The starting design is a 65-residue minibinder modelled against a bacterial protein of the thioesterase superfamily, or possibly one domain of it.

Target: MTLPVAADFPVLWPIATRWADNDHYGHVNNVVYYSFFDTAVNAWLIQATGVDIRSLSAIGVVAETSCTYHAELSFPEQIQVGIACERLGSRSITYRLAIFRNSRDGLTAAATGRFVHVYVDGSTRKPVAVPEPIRRAVAENLD

Starting binder: GILPPLTVIIRAKGFDPDDEDDDDAPVIDFPEVLKVADKVNKEAKKNGLDNKTIVVEVDSDDDDQ

The predicted pose of the binder on its target:
């Protein structure tokens, strides 16, 4: 078993850590790692589709997320979130994720994780198909 | 590599990725994900549970209405 490397991911999304993210002991709070995943996935979707995904009638909502913590992060580190598609289903997308930090020898994984979006109608909350622009962006760029 | 790390999994209660015919989609609002993650990670750190996999199932149906 080995940690992933940056080349395993079709997308690397840069995020700057923030002073407010640090806990009392000067490390990025573990909960913030989930925010890095959420930010990176949604930001990439907006860029890749070319649309404001918040304007779509169907919304992606979390059904499951996970984080495996391999190394602590500290402000002012700059990180990159690796994004790949693990599964593109009819109504859901599973993203495979990693957080890479800069080290002397290049990018090294500080965390790995998973993020499952289920698509629902924004008003009824009933399951719907992954919107066409999102399906296309994921299939063309992450598969 | 780094072994064995802490893994925290937060899952909507009843979620099954293989059941795409289900008329219900159990999901979790992301602010609630953060609240649960914070609580679980603090407990793991306090109790020395690094090196474990923790699964938390969240019942979001309670907030419907």

The binder's first strand lies alongside target residues A63 to Y69, pairing backbone to backbone. An acidic binder loop follows, reaching toward target R87, S90 and R91. A binder helix then rests against target N30, V31, Y34, S35 and D38. All structures and binding changes described here come from computer prediction, not from the lab.

Each mutant is compared with the parent sequence, the best design up to that point. Substitutions are always in the binder.

## Mutant 1: positions 2, 6 and 25

The substitutions are I to Q at position 2, L to Y at 6 and A to I at 25, all in loops. I2 has no lasting contact, L6 pairs with and packs against target Y69, and A25 rests on target P127. Together they leave an equally good predicted binder. Y6 adds a hydrogen bond to target N30 and I25 reaches target V118, but extra contacts need not bring a gain.

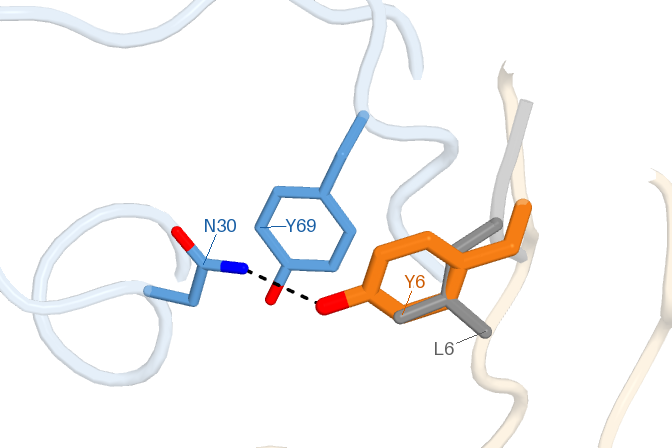
L to Y at position 6 beside target N30 and Y69, with the old side chain gray, the new one orange and target residues blue. Only one of the repeated predictions is pictured each time, with dashes for its possible hydrogen bonds; the description keeps to bonds found in a majority of the models.

## Mutant 2: position 30

F to L at position 30 replaces a helix residue that nestles against target Y34, S35, D38 and F115. The prediction is a step back from the parent sequence. Leucine retains only target D38, so it may be too small to span the surface that the aromatic ring covers.

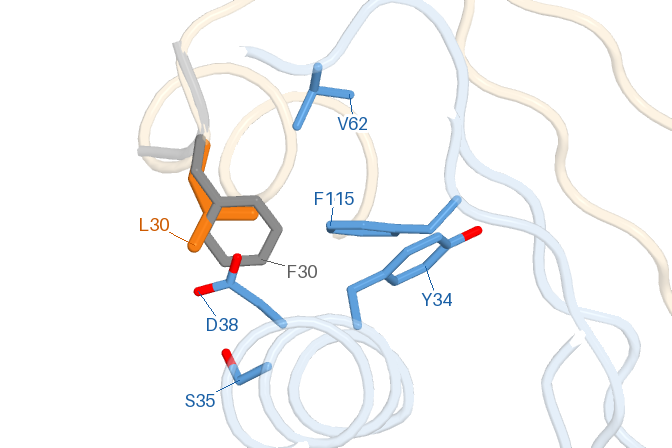
F to L at position 30, with target Y34, S35, D38 and F115.

## Mutant 3: position 22

D to A at position 22 alters a loop residue whose backbone hydrogen-bonds to target R91. The modelled interaction benefits, and this becomes the parent sequence. A22 only grazes target S92, V116 and V118, while binder D23 now engages target S90. Removing one charge from a crowded acidic stretch may let the loop settle more favorably.

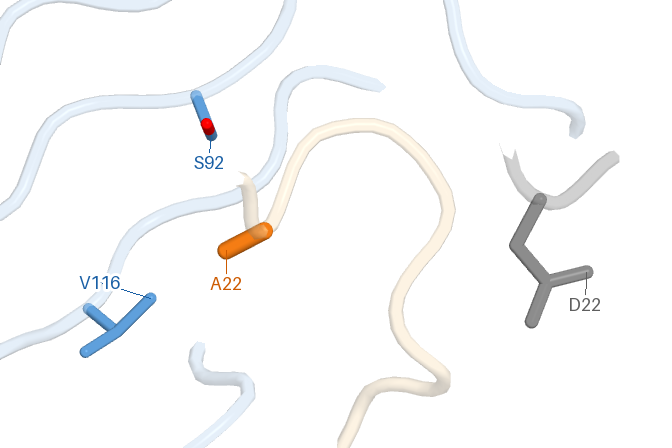
D to A at position 22 near target S92 and V116, with the old binder laid onto the new pose.

## Mutant 4: position 4

P to Y at position 4 changes a loop residue with no regular target contact. The calculation suggests unchanged binding. Tyrosine lies against target Y69, H70, A71 and E72, but covering this edge of the site seems to add little.

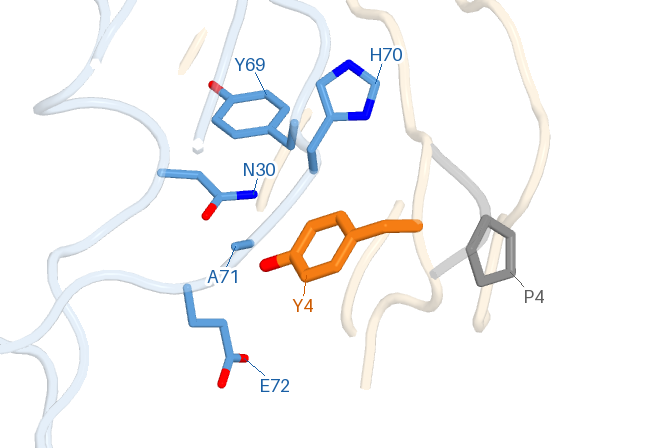
P to Y at position 4, with target Y69, H70, A71 and E72.

## Mutant 5: position 23

D to Q at position 23 removes a loop carboxylate that hydrogen-bonds to target S90, R91 and S92. It makes no predicted difference to binding. Glutamine merely brushes target R91 and P127, and binder D24 loses its salt bridge to target R91. Binder E20 picks up hydrogen bonds to target S92 and T94, which may compensate.

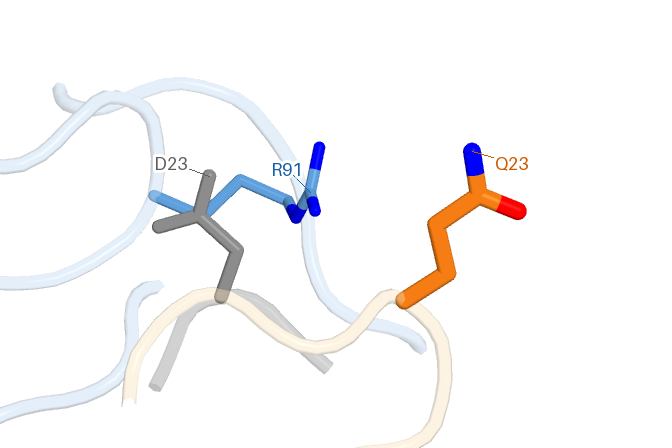
D to Q at position 23 near target R91, with the old binder laid onto the new pose.

## Mutant 6: position 41

N to M at position 41 replaces a helix residue that hydrogen-bonds to target N30 and Y69. This leaves a binder predicted to match the parent sequence. Methionine packs against both and also target V31, so nonpolar contact can apparently stand in for the hydrogen bonds.

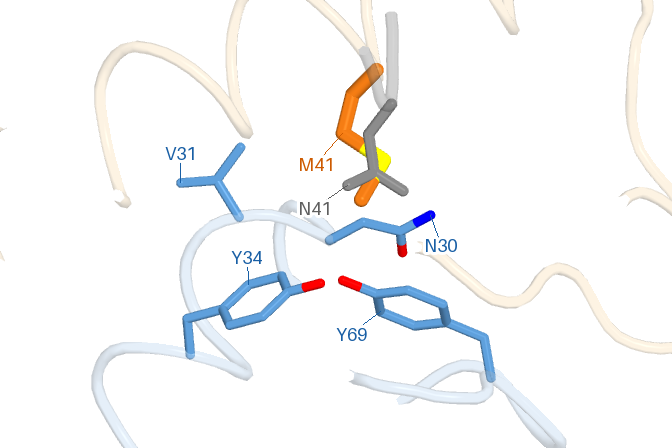
N to M at position 41, with target N30, V31, Y34 and Y69.

## Mutant 7: position 21

D to N at position 21 neutralizes a loop residue that only skims target R87. The model shows no change from the parent sequence. Asparagine sits just as loosely, suggesting that this charge does little in the loop's current arrangement.

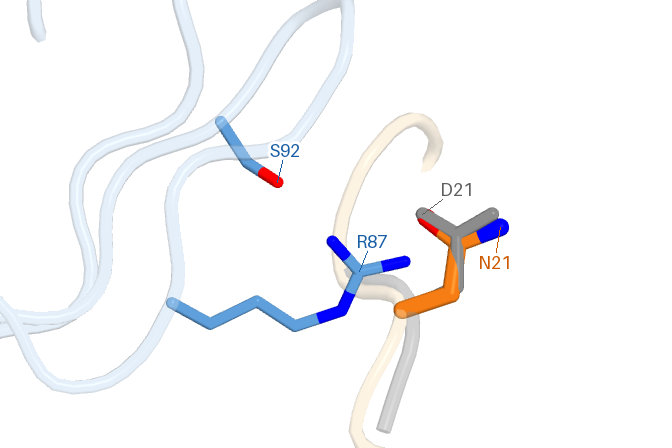
D to N at position 21, with target R87 and S92.

## Mutant 8: positions 28, 30 and 34

This mutant combines I to M at position 28, F to Y at 30 and L to A at 34. I28, in a loop, pairs with the backbone of target V62. In the helix, F30 sits against target Y34, S35, D38 and F115, and L34 against target V31. The predicted interaction suffers greatly.

M28 adds packing on target V62, but A34 scarcely reaches target V31. Y30 hydrogen-bonds to the backbone of target S35 and loses target F115. A poorly accommodated hydroxyl and lost helix packing are both plausible causes.

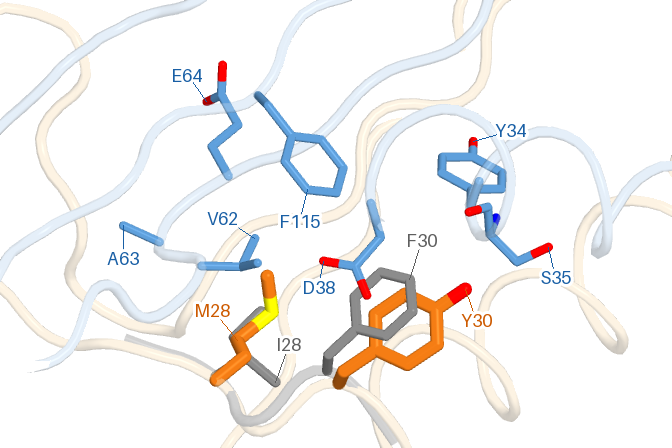
F to Y at position 30 and I to M at 28, with target Y34, S35, D38, V62 and F115.

## Mutant 9: position 24

D to W at position 24 replaces a loop residue that forms a salt bridge with target R91. The calculation points to poorer binding. Tryptophan hardly touches target P127, and binder D23 lets go of target S90. Mutant 5 lost the same salt bridge without penalty, so the bulky ring unsettling the loop may matter more.

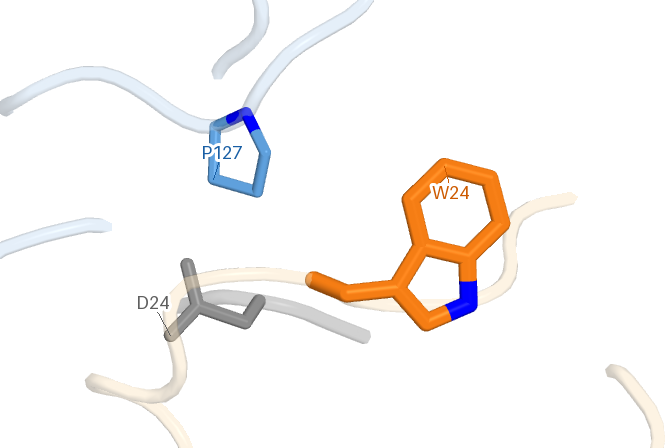
D to W at position 24 near target P127, with the old binder laid onto the new pose.

## Mutant 10: positions 17, 30 and 38

Here P to S at position 17 joins F to Y at 30 and D to E at 38. P17, in the loop, grazes target E64, F30 occupies its patch beside target F115, and binder D38, in the helix, rests on target V31. The combination is expected to impair binding severely.

S17 and E38 keep the old contacts, while Y30 hydrogen-bonds to the backbone of target Y34 and S35. Tyrosine is the common element with mutant 8, which casts suspicion on it without isolating it.

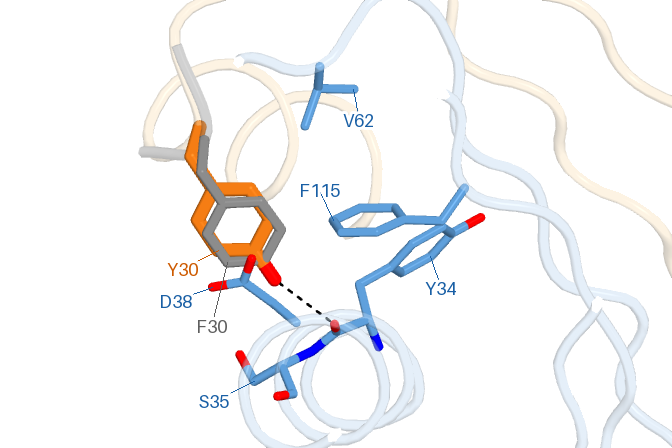
F to Y at position 30, with target Y34, S35, D38 and F115.

## Mutant 11: positions 17, 30 and 38

The same residues, next to target E64, F115 and V31 respectively, now receive P to L at position 17, F to S at 30 and D to N at 38. These leave a far weaker predicted binder. L17 brushes target T94, R114 and V116, and N38 stays on target V31. S30 retains only a faint contact with target D38, so losing the ring's packing is a likely contributor.

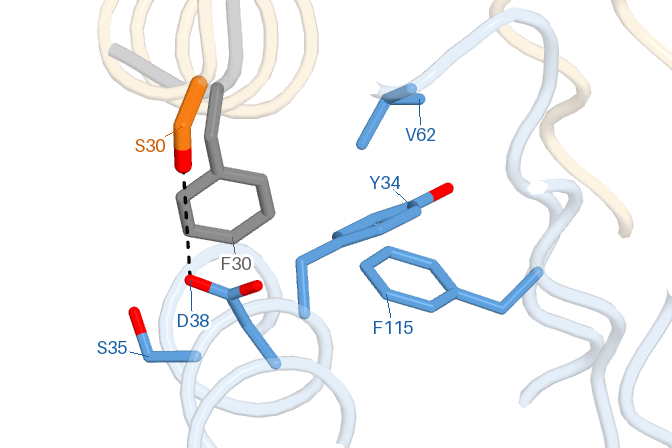
F to S at position 30, with target Y34, S35, D38 and F115.

## Mutant 12: positions 22, 28 and 41

The substitutions are A to Y at position 22, I to F at 28 and N to F at 41. A22 lightly touches target S92, V116 and V118, I28 pairs with target V62, and N41 hydrogen-bonds to target N30 and Y69. The computed result falls behind the parent sequence.

Every new ring finds packing: Y22 on target R91, V118 and P127, F28 on target V62 and A63, and F41 on target N30 and Y69. However, the hydrogen bonds at 41 disappear and binder D23 leaves target S90. The added bulk may disturb the fit, though no single substitution can be blamed.

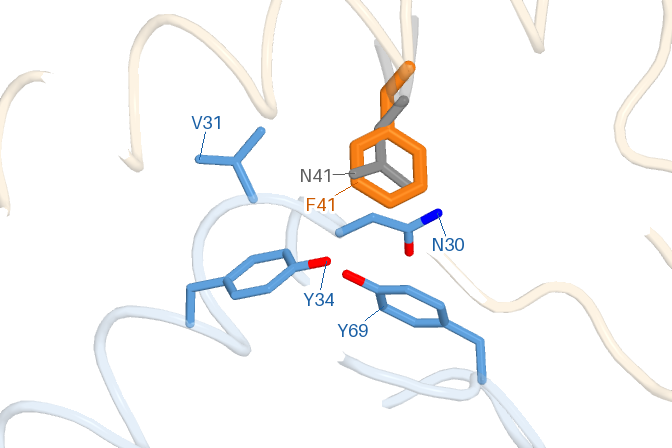
N to F at position 41, with target N30, V31, Y34 and Y69.

## Mutant 13: positions 3, 12 and 30

L to G at position 3 accompanies A to S at 12 and F to L at 30. L3 lacks a stable contact, A12 in the strand pairs with target A63, and F30 covers target Y34, S35, D38 and F115. The modelled interaction is essentially unaffected.

Leucine again keeps only target D38, while S12 adds a hydrogen bond to the backbone of target A63. That bond might offset the loss seen in mutant 2, but the parent sequence also differs, so the explanation is uncertain.

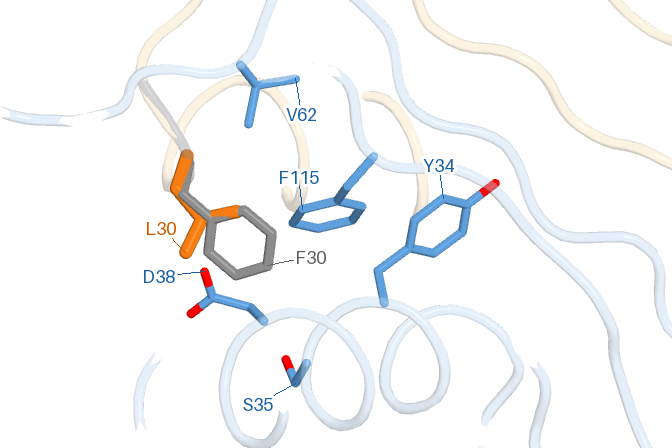
F to L at position 30, with target Y34, S35, D38 and F115.

## Mutant 14: positions 20, 41 and 59

This mutant carries E to A at position 20, N to M at 41 and D to P at 59. The backbone of E20 hydrogen-bonds to target R87, N41 bonds to target N30 and Y69, and D59 has no persistent contact. The calculation suggests better binding, and all three substitutions enter the parent sequence.

A20 touches the target only lightly, M41 packs on target N30 and Y69, and P59 stays clear. Binder D21 takes over from D23 at target S90 and R91 and forms a salt bridge with target R87. Since M41 alone was neutral, this loop rearrangement is a plausible source of the gain.

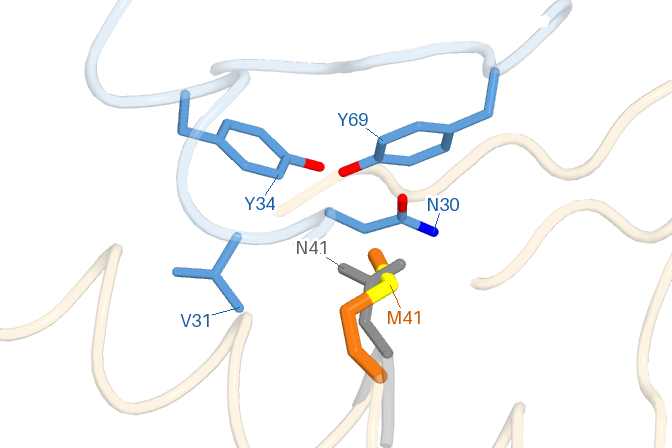
N to M at position 41, with target N30, V31, Y34 and Y69.

## Mutant 15: position 8

V to I at position 8 enlarges a strand residue whose backbone hydrogen-bonds to target Y34 and C67. It is expected to make no difference to binding. Both bonds persist, as fits a swap between similar branched, nonpolar side chains that favor strands.

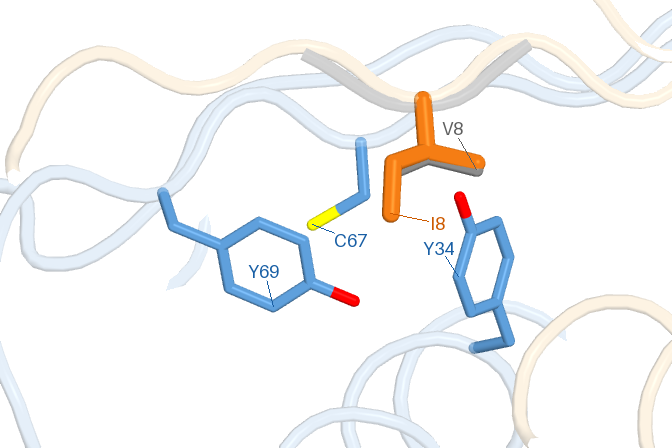
V to I at position 8, with target Y34, C67 and Y69.

## Mutant 16: positions 12, 24 and 45

The substitutions are A to S at position 12, D to E at 24 and K to A at 45. A12 pairs with target A63, D24 skims target P127, and K45, in the helix, grazes target D23. They leave a weaker predicted binder. S12 keeps the pairing without its extra hydrogen bond, E24 remains peripheral, and A45 loses touch. These small contact changes do not explain the decline.

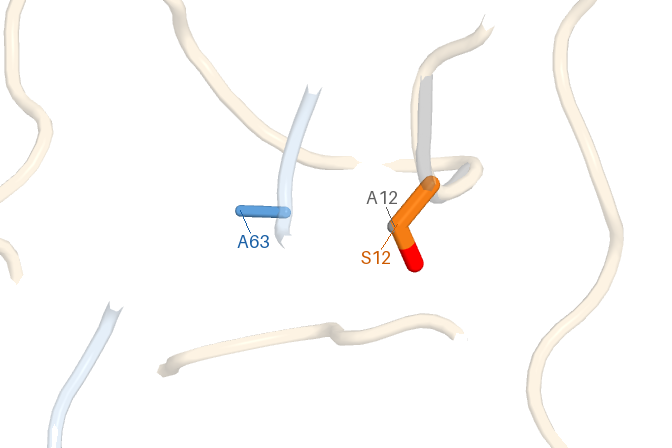
A to S at position 12, with target A63.

## Mutant 17: position 45

K to A at position 45 now comes alone, removing the lysine that grazes target D23. The prediction is level with the parent sequence. Alanine makes no lasting contact, so the lysine seems dispensable, and mutant 16's decline probably involves its other substitutions.

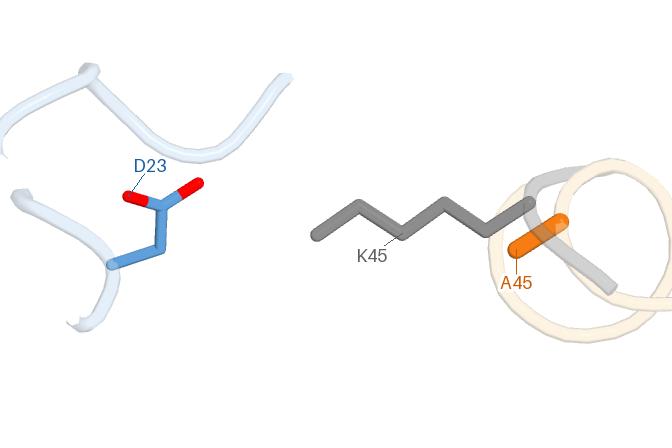
K to A at position 45, with target D23.

## Mutant 18: position 21

D to R at position 21 reverses the charge of a residue that now forms a salt bridge with target R87 and hydrogen bonds with target S90, R91 and S92. The predicted interaction suffers. Arginine loses this network and only brushes target R91, probably because a long positive side chain suits neither the nearby arginines nor the backbone NH groups. Mutant 7's neutral change came before D21 took this role.

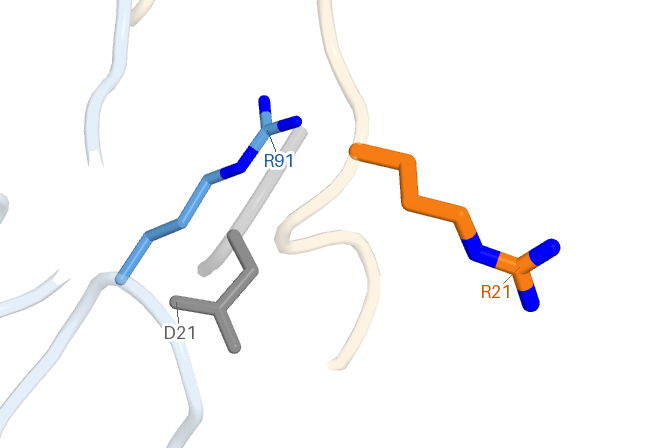
D to R at position 21 near target R91, with the old binder laid onto the new pose.

## Mutant 19: position 8

V to K at position 8 puts a charge on the strand residue that bonds through its backbone to target Y34 and C67. The calculation suggests much poorer binding. Both bonds survive, and lysine even packs against target Y69. The likely cost is a charged, flexible chain in an aromatic setting that accepts valine or isoleucine.

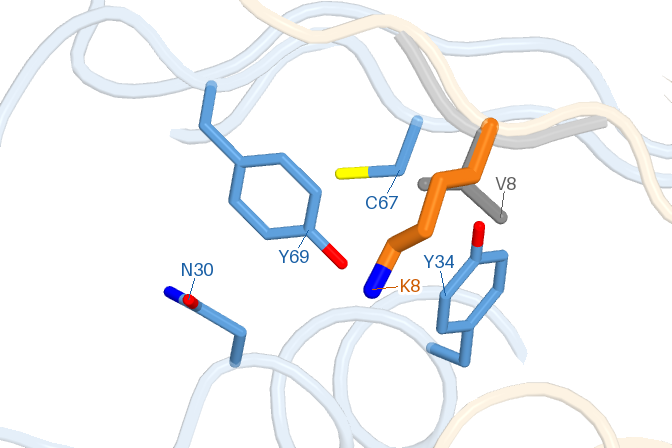
V to K at position 8, with target N30, Y34, C67 and Y69.

## What this target wants

The best design overall is mutant 14, which has a confidently modelled interface and is predicted to bind better than the start. It carries A20, A22, M41 and P59.

Final binder: GILPPLTVIIRAKGFDPDDADADDAPVIDFPEVLKVADKVMKEAKKNGLDNKTIVVEVPSDDDDQ

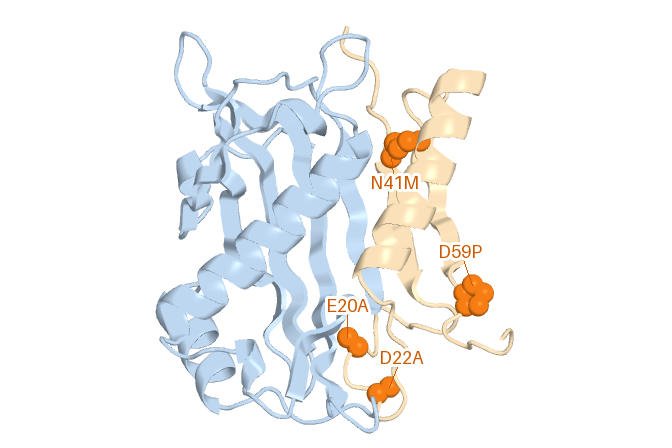
The whole final complex, with the target pale blue, the binder pale orange and side chains that differ from the start as orange spheres.

The predictions favor keeping binder positions 6 to 12 paired with target A63 to Y69, with valine or isoleucine at 8 and no lysine there. Binder F15 and V27 supply nonpolar packing, and R11 and D29 form salt bridges with target E64 and R125, although these four are untested.

In the helix, they favor phenylalanine at 30, against target Y34, S35, D38 and F115. Leucine there loses ground alone but is tolerated in one combination, and every mutant with tyrosine or serine fares far worse. Position 41 accepts asparagine or methionine.

In the loop, they favor alanine at 22, possibly also at 20, and an aspartate at 21 facing target R87 and S90 to S92. Arginine at 21 and tryptophan at 24 are best avoided, and adding large side chains simply to touch more of the target brings no predicted gain.